# A helical minibinder on a MecI family regulator

The binder covered a surface of a bacterial MecI family transcriptional regulator where two helices lie beside a pair of strands. The helices offered basic side chains, an exposed tyrosine and a few small residues, while the strands added aromatic rings and more positive charge. Against this surface the 66-residue minibinder laid its first two helices.

Target sequence: MSTPNLPGGDLELAALGALWELGPASAREVHQRIGDPRGLVYTTTAKVLDRLHEKGLVSRRREGKAFVYRAAASREAIGKERARDVVRRLLGDEPRPAMAALIDAVETVDATLLDELGRLVAQKRERKENP

Starting binder sequence: SEAARREVEERIEDLIFRLLDEHYYQVVDSGEFAGLSDEEFDRRFAERLQQNPEYRRLEAERRALQ

The predicted pose of the binder on its target:
Amino acid sequence: MSTPNLPGGDLELAALGALWELGPASAREVHQRIGDPRGLVYTTTAKVLDRLHEKGLVSRRREGKAFVYRAAASREAIGKERARDVVRRLLGDEPRPAMAALIDAVETVDATLLDELGRLVAQKRERKENP
Amino acid sequence: SEAARREVEERIEDLIFRLLDEHYYQVVDSGEFAGLSDEEFDRRFAERLQQNPEYRRLEAERRALQ
Repeated sequence: MSTPNLPGGDLELAALGALWELGPASAREVHQRIGDPRGLVYTTTAKVLDRLHEKGLVSRRREGKAFVYRAAASREAIGKERARDVVRRLLGDEPRPAMAALIDAVETVDATLLDELGRLVAQKRERKENP
Repeated sequence: SEAARREVEERIEDLIFRLLDEHYYQVVDSGEFAGLSDEEFDRRFAERLQQNPEYRRLEAERRALQ
């Protein structure tokens, strides 16, 4: 099962992050932020931006010989989808035992989070019943 | 001056990257390297650039400033 309209890995997310911070930016500007510090060649950055464009996560406009890129997906939307993807992967094919383990892990980190989780579950159920 | 030299270096680097971007999309749009691994794509792209007279000129200008 693929994750629709999400960055495909850390580098694609980093490129989106660069665009959220810079606003409209050339491939060179993105490469200076994410490629150069990682020792990557230009074509790696170009391919990352091209893949993001194919997914609709960035837009681009030609300015002379080069493109200017802009994030088309918000930081909030991507964060929400990433959280969903992480949870789905943890739950896997047997979600009930995985959910029990997740609850145990949350309790281990901070037991007061169980109270907050219960509150959020109740709140979600009320909205669904009372749209 | 050092500031003027840095401005020339920055302009040359900007021209180089614009040429890289232009050639990258020419290759992609043509489909010439379709299906290649990332490593083979990068190798062939680098070879194509070394055959490009404008790229060679800009690189020589960049090296002369360093």

Every structure and every change in binding described here was computed, and none was measured. Each step made substitutions in the working design, meaning the best binder up to that point.

## The first helix and the aromatic surface beneath it

The first step combined Asp14Asn and Arg18Asp. Binder Asp14 had formed a salt bridge with target Arg28, while Arg18 only grazed target Glu63 and Ala66. With these substitutions, the predicted hold on the target was about the same, and the starting design stayed. Asn14 hardly reached Arg28 and Asp18 found no lasting partner, suggesting that this salt bridge was dispensable, perhaps because binder Glu10 also paired with Arg28.

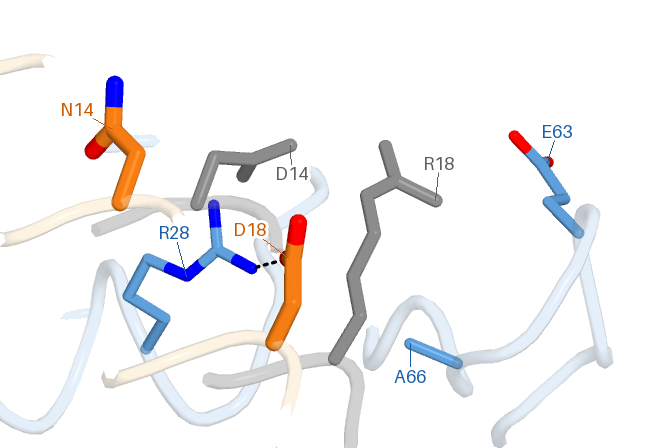
Asp14Asn and Arg18Asp near target Arg28, Glu63 and Ala66, with old side chains in gray, new ones in orange and target residues in blue. In every panel, a dashed line is a polar contact in that particular model; some don't hold up in repeat predictions, and the text doesn't count them.

Next came Asp14Val, Leu20Met, Phe41Pro and Asp42Glu. Besides the Asp14 bridge, these involved binder Leu20, resting on target Tyr42; binder Phe41, lying against target Lys47; and binder Asp42, which bonded to target Thr43 and paired with Lys47. After the substitutions, predicted affinity was far lower, and they were dropped. The binder could no longer be placed reliably. Proline may have distorted its second helix, though the other changes could share the blame.

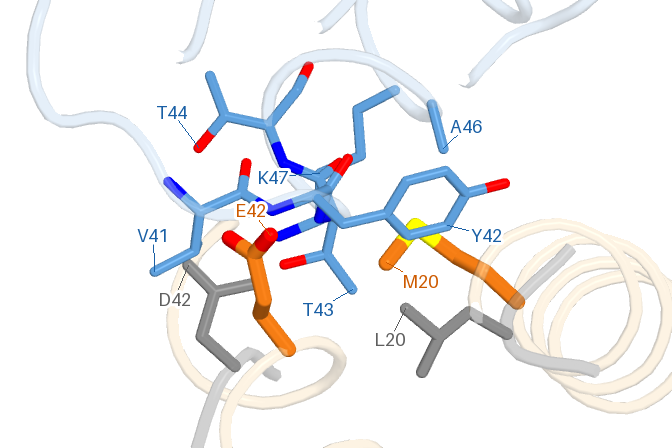
Asp42Glu and Leu20Met, overlaid on the earlier pose, near target Tyr42, Thr43 and Lys47.

Arg18Met was then paired with Asp21Ile. Binder Arg18 was peripheral, but Asp21 sat against target Ala66 and hydrogen-bonded to target Tyr42 and the backbone of Phe67. In the predictions, the pair appeared to compromise binding severely and was discarded. No dependable arrangement emerged. Since position 18 had already tolerated a change, the likelier cause was isoleucine, whose side chain cannot satisfy the polar groups around position 21.

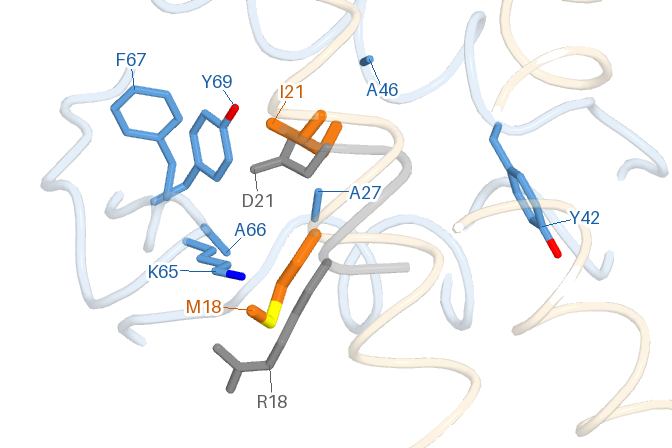
Asp21Ile and Arg18Met beside target Tyr42, Ala66 and Phe67.

Leu20Arg and Phe41Ile replaced the binder side chains that covered target Tyr42 and Lys47, respectively. With both in place, the modelled hold loosened greatly, and neither was kept. The complex was too uncertain to read contacts from. A charge may be unwelcome at position 20, or the shorter, branched isoleucine may cover the lysine's aliphatic stem less well than a ring.

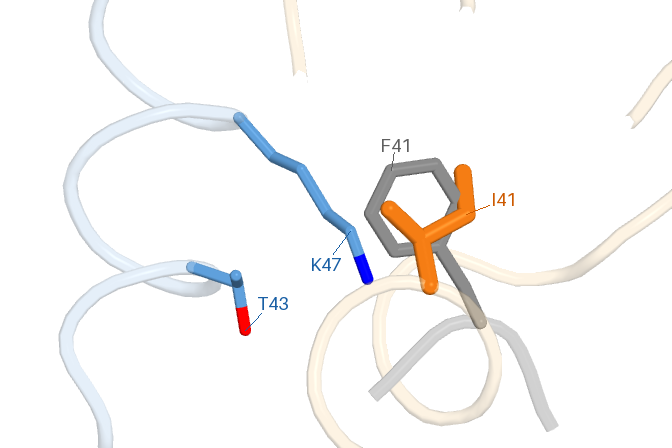
Phe41Ile, superimposed on the earlier pose, with target Thr43 and Lys47.

## The charged rim and the residues just inside it

Asp14Ala removed the carboxylate facing target Arg28, and Glu54Lys reversed a charge on the binder's third helix that had no regular contact with the target. After this step, computed affinity was essentially the same, so the working design stood. Ala14 only brushed Arg28, and Lys54 remained uninvolved. Again the salt bridge from position 14 seemed to contribute little.

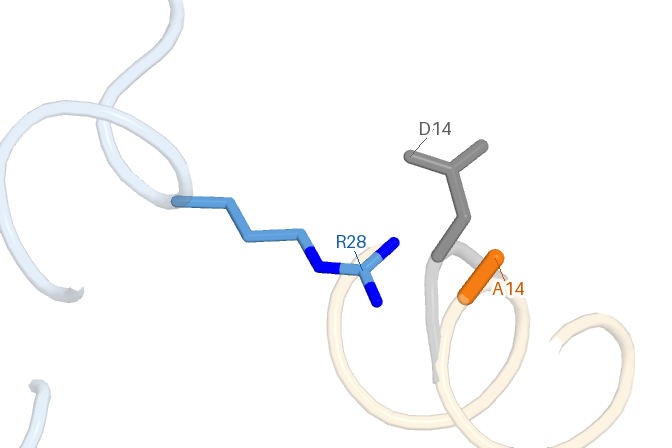
Asp14Ala opposite target Arg28.

Glu22Asp shortened a binder residue that just reached target Lys65, while Phe45Tyr added a hydroxyl to the ring lying on target Thr43. By the calculation, the pair appeared neutral and was not adopted. Asp22 settled against Lys65, and Tyr45 still covered Thr43, presumably because either ring supplies much the same surface.

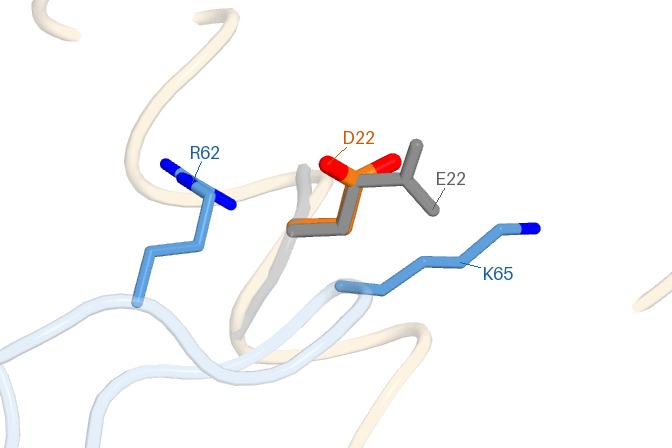
Glu22Asp with target Arg62 and Lys65.

Asp21Asn and Phe41Ile altered the binder's link to target Tyr42, Ala66 and Phe67, along with its cover for target Lys47. With these substitutions, the predicted grip was far weaker, and they were set aside. There was no trustworthy placement of the binder. Asparagine keeps aspartate's shape without its charge, so the charge might matter, but Phe41Ile had featured in an earlier loss and could explain this one too.

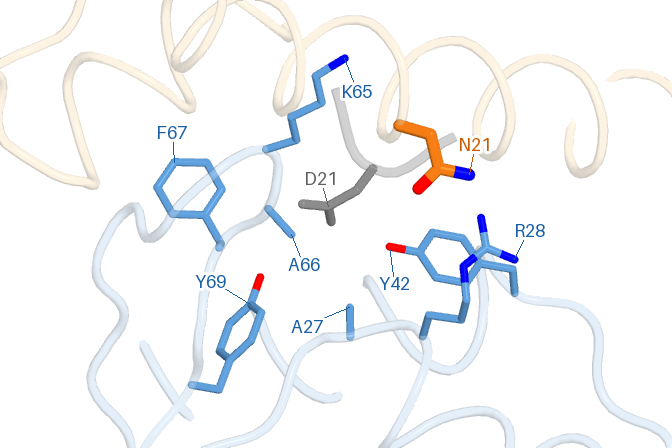
Asp21Asn among target Tyr42, Ala66 and Phe67.

The following step made Arg18Val and Asp38Glu. Binder Arg18 had skimmed target Glu63 and Ala66, and Asp38 held target Lys47 through a salt bridge and a backbone hydrogen bond. Afterwards, the expected affinity was about the same, and neither was carried forward. Val18 leaned on target Lys65, while Glu38 kept the backbone bond and moved its salt bridge to target Arg51. Trading one basic partner for another was plausibly an even exchange.

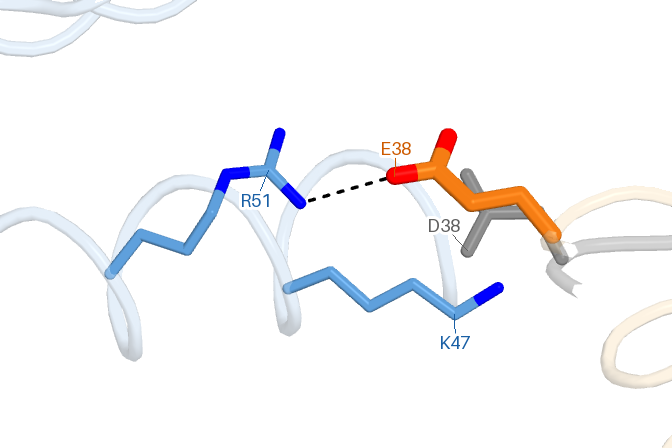
Asp38Glu alongside target Lys47 and Arg51.

## Along the middle of the interface

Glu10Asp, Phe17Pro, Arg18Ala and Glu22Ala all fell on the binder's first helix. Glu10 had paired with target Arg28, Phe17 had nestled among target Arg28, His31 and Tyr42, and the other two made only glancing contacts. In the model, the set appeared to compromise binding and was rejected. The docking became uncertain. Proline was the natural suspect, since it both removes the ring and interrupts helical hydrogen bonding, but it was not tested alone.

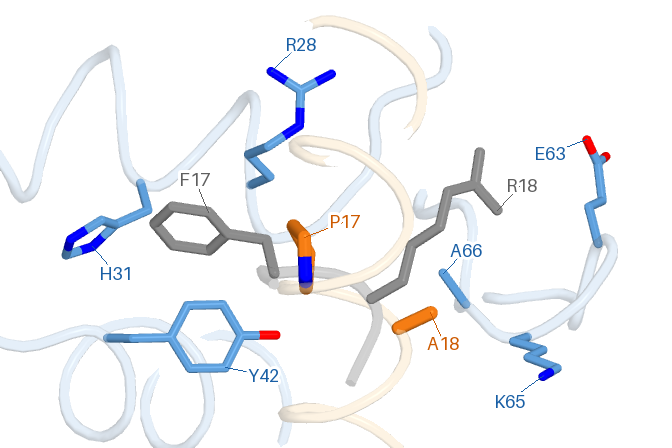
Phe17Pro and Arg18Ala near target Arg28, His31, Tyr42 and Ala66.

Leu20Lys and Asp21Met changed adjacent binder residues that both met target Tyr42, with Asp21 also reaching Ala66 and Phe67. With this pair, the computed hold loosened sharply, leaving the starting design in place. No clear binding mode remained. Putting a charge at a hydrophobic contact and a hydrophobic chain at a polar one may have mismatched either site, or both.

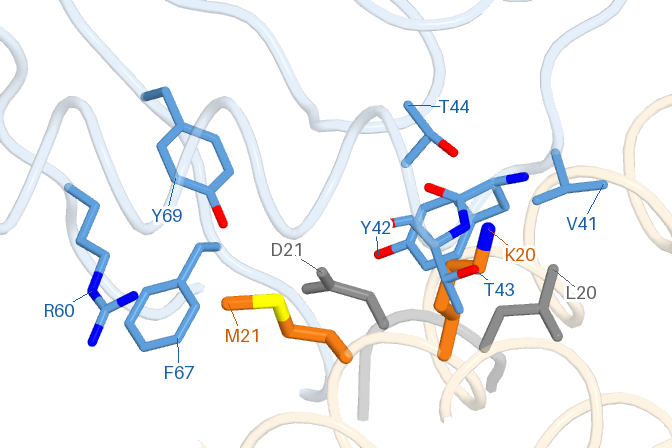
Asp21Met and Leu20Lys, laid over the earlier pose, with target Tyr42, Thr43 and Phe67.

Phe17Tyr came with Asp42Asn. Binder Phe17 had touched target Arg28, His31 and Tyr42, and binder Asp42 had engaged target Thr43 and Lys47. After these substitutions, predicted affinity was higher, and both entered the working design. Tyr17 stayed on Arg28 and Tyr42. Asn42 gave up the salt bridge to Lys47, but lay against target Val41 and hydrogen-bonded to Thr43 and Thr44. An amide can both donate and accept hydrogen bonds, which may suit these threonines, although its share of the gain could not be separated from the tyrosine's.

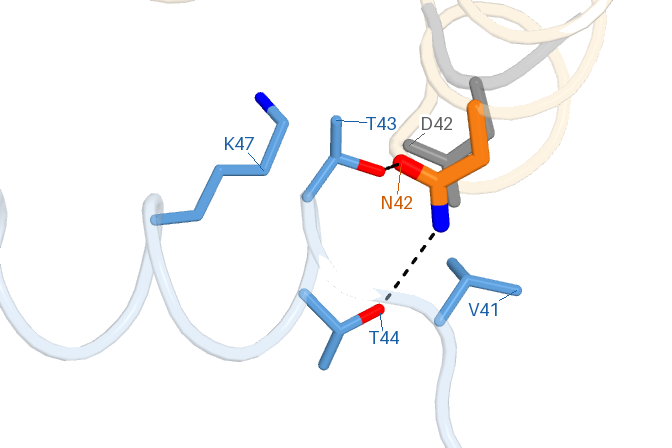
Asp42Asn with target Val41, Thr43, Thr44 and Lys47.

On that background came Tyr17Phe, Glu22Val, Tyr24Met and Phe45Ile. The old residues had rested, in order, on the target's Arg28 and Tyr42, on Lys65, on Ala46 and Lys47, and on Thr43. As modelled, the combination appeared to compromise binding badly and was abandoned. The binder had no well-defined position. Phenylalanine at 17 had been compatible with docking before, so suspicion fell on the others, particularly the loss of the rings at 24 and 45.

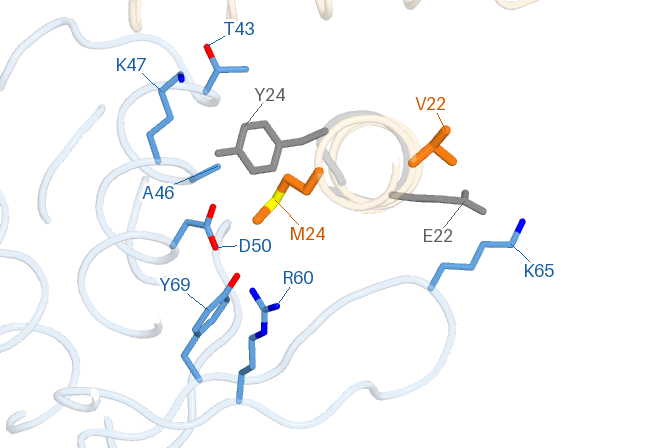
Tyr24Met and Glu22Val, overlaid on the earlier pose, near target Ala46, Lys47 and Lys65.

Another step introduced Glu13Pro, Tyr17His, Glu22Val and Asn42Thr. In the working design, Glu13 paired with target Arg28, Tyr17 and Glu22 made the contacts just described, and Asn42 met target Val41, Thr43 and Thr44. With these changes, the predicted hold was much looser, and none survived. No reliable contacts were available to explain why. A proline within the first helix was one plausible cause, and the smaller ring and missing amide were others.

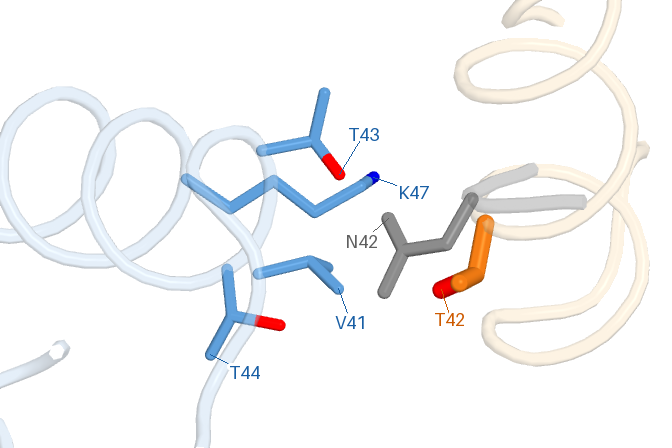
Asn42Thr, superimposed on the earlier pose, beside target Val41, Thr43 and Thr44.

## Between the target's exposed tyrosine and its strands

Leu20Trp and Tyr25Trp enlarged two binder side chains. Leu20 had lain on target Tyr42, while Tyr25 lay against target Arg60 and Phe67 and hydrogen-bonded to Arg60 and Tyr69. After the pair, computed affinity was far lower, and the working design was retained. The complex could not be modelled with confidence. Either indole might have crowded the interface, and position 25 also lost its hydroxyl, but this step could not distinguish those effects.

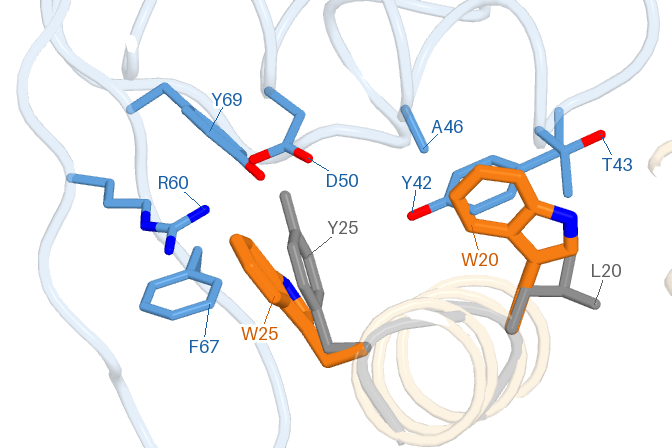
Tyr25Trp and Leu20Trp, placed on the earlier pose, with target Tyr42, Arg60, Phe67 and Tyr69.

Asp21Glu and Tyr25Gln followed, replacing the binder's hydrogen-bond partner for target Tyr42 and Phe67 and its partner for target Arg60 and Tyr69. In the predictions, they appeared to boost binding greatly, and both were carried forward. Those hydrogen bonds disappeared: Glu21 simply rested on target Ala66, and Gln25 on Phe67. However, the unchanged binder Tyr24 now lay against target Thr43 and Asp50 and hydrogen-bonded to Asp50. A longer acid and a slimmer residue at 25 may together have let the helix seat differently, with the benefit arising at a neighbouring position.

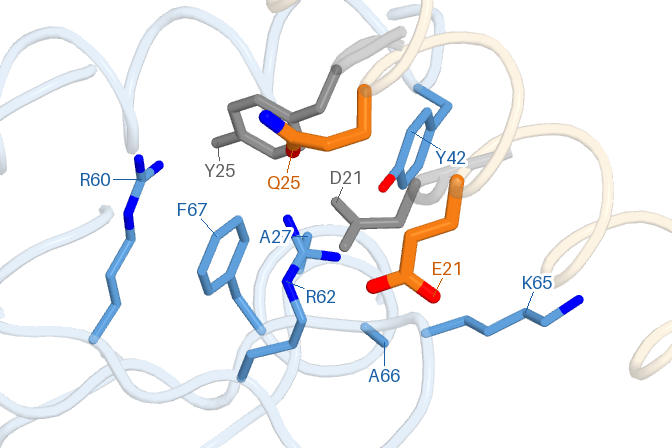
Asp21Glu and Tyr25Gln facing target Tyr42, Arg60, Ala66 and Phe67.

Gln25Arg changed the binder residue now on target Phe67, and Gln51Ala changed one with no persistent contact. With these substitutions, the modelled hold was practically unchanged, so both glutamines stayed. Arg25 still touched Phe67, formed a salt bridge with target Asp50 and hydrogen-bonded to target Tyr69, while Ala51 remained out of contact. The new arginine also came close to target Arg60, and repulsion between them may have cancelled the gains.

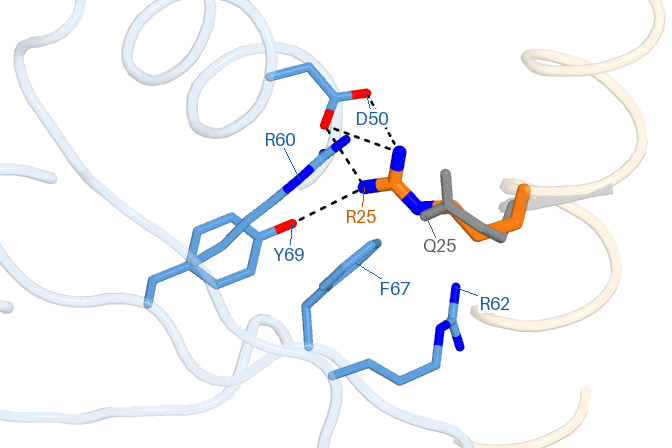
Gln25Arg among target Asp50, Arg60, Phe67 and Tyr69.

Glu21Ser, Val28Arg, Ser37Leu and Phe41Leu were made together. Binder Glu21 had touched target Ala66, Val28 had grazed target Asp50, Ser37 lay in a loop without a partner, and Phe41 covered target Thr43 and Lys47. After this step, expected affinity was much lower, and the set was dropped. No convincing complex was found. As in several earlier losses, removing the acid at 21 or the ring at 41 was a likely cause.

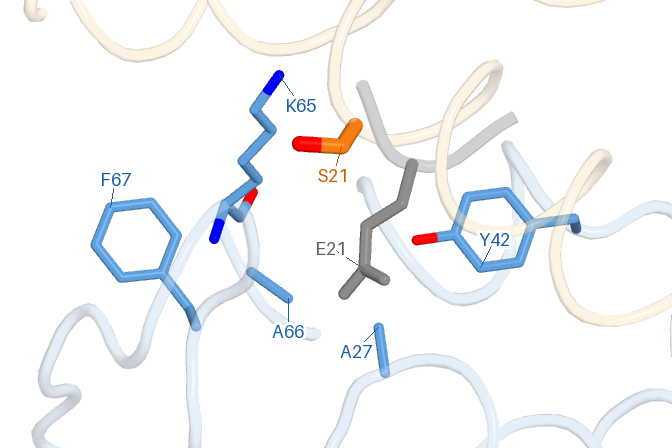
Glu21Ser, overlaid on the earlier pose, near target Tyr42, Ala66 and Phe67.

Glu9Leu, Glu13Ile, Leu20Trp and Leu49Met came next. Binder Leu20 sat on target Tyr42, Glu13 by now only brushed target Arg28, and Glu9 and Leu49 had no stable contacts. By the calculation, the set appeared to boost binding, and all four were kept. Trp20 lay on Tyr42, Ile13 stayed marginal, and Leu9 and Met49 remained off the interface, while binder Tyr17 gained a hydrogen bond to target Asp36. The broad indole may suit the tyrosine ring, though no single substitution could be credited. Its acceptance here suggested that the earlier loss with Leu20Trp arose from Tyr25Trp or from the different neighbouring residues.

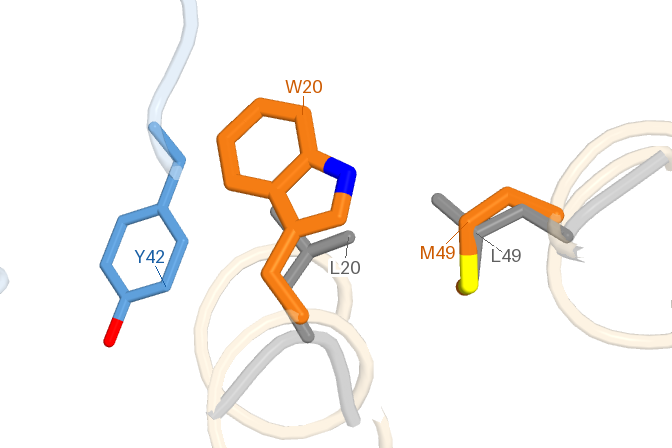
Leu20Trp and Leu49Met with target Tyr42.

## The interface as a whole

That step gave the best design of the run, with a confidently modelled interface and far better predicted binding than the start. It carried Glu9Leu, Glu13Ile, Phe17Tyr, Leu20Trp, Asp21Glu, Tyr25Gln, Asp42Asn and Leu49Met.

Final binder sequence: SEAARREVLERIIDLIYRLWEEHYQQVVDSGEFAGLSDEEFNRRFAERMQQNPEYRRLEAERRALQ

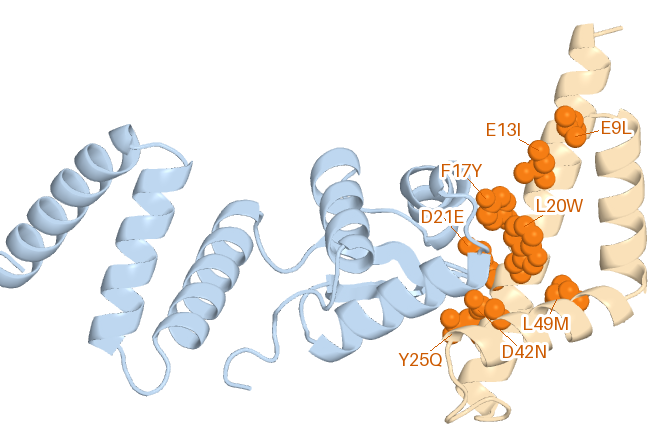
The whole final complex, with the target in pale blue, the binder in pale orange and side chains that differ from the start as orange spheres.

On the binder's first helix, the predictions favored a run of aromatic residues: tyrosine at 17, spanning target Arg28, His31 and Tyr42 and bonding to Asp36; a large hydrophobic residue such as tryptophan at 20, over Tyr42; and tyrosine at 24, covering target Thr43, Ala46 and Lys47 and bonding to Asp50. Facing the target's strands, they favored glutamate at 21 together with glutamine at 25, where arginine did about as well.

On the second helix, they favored phenylalanine at 41 and an aromatic ring at 45 around target Thr43, asparagine at 42 for target Thr43 and Thr44, and an acid at 38 for target Lys47 and Arg51. Binder positions 14 and 18 were comparatively forgiving.

The changes to avoid were prolines within the helices, positive charge at 20, loss of the acid at 21, and loss of the rings at 24, 41 or 45. Each accompanied weaker predicted binding, but always alongside other substitutions, so these cautions remain inferences about the individual positions.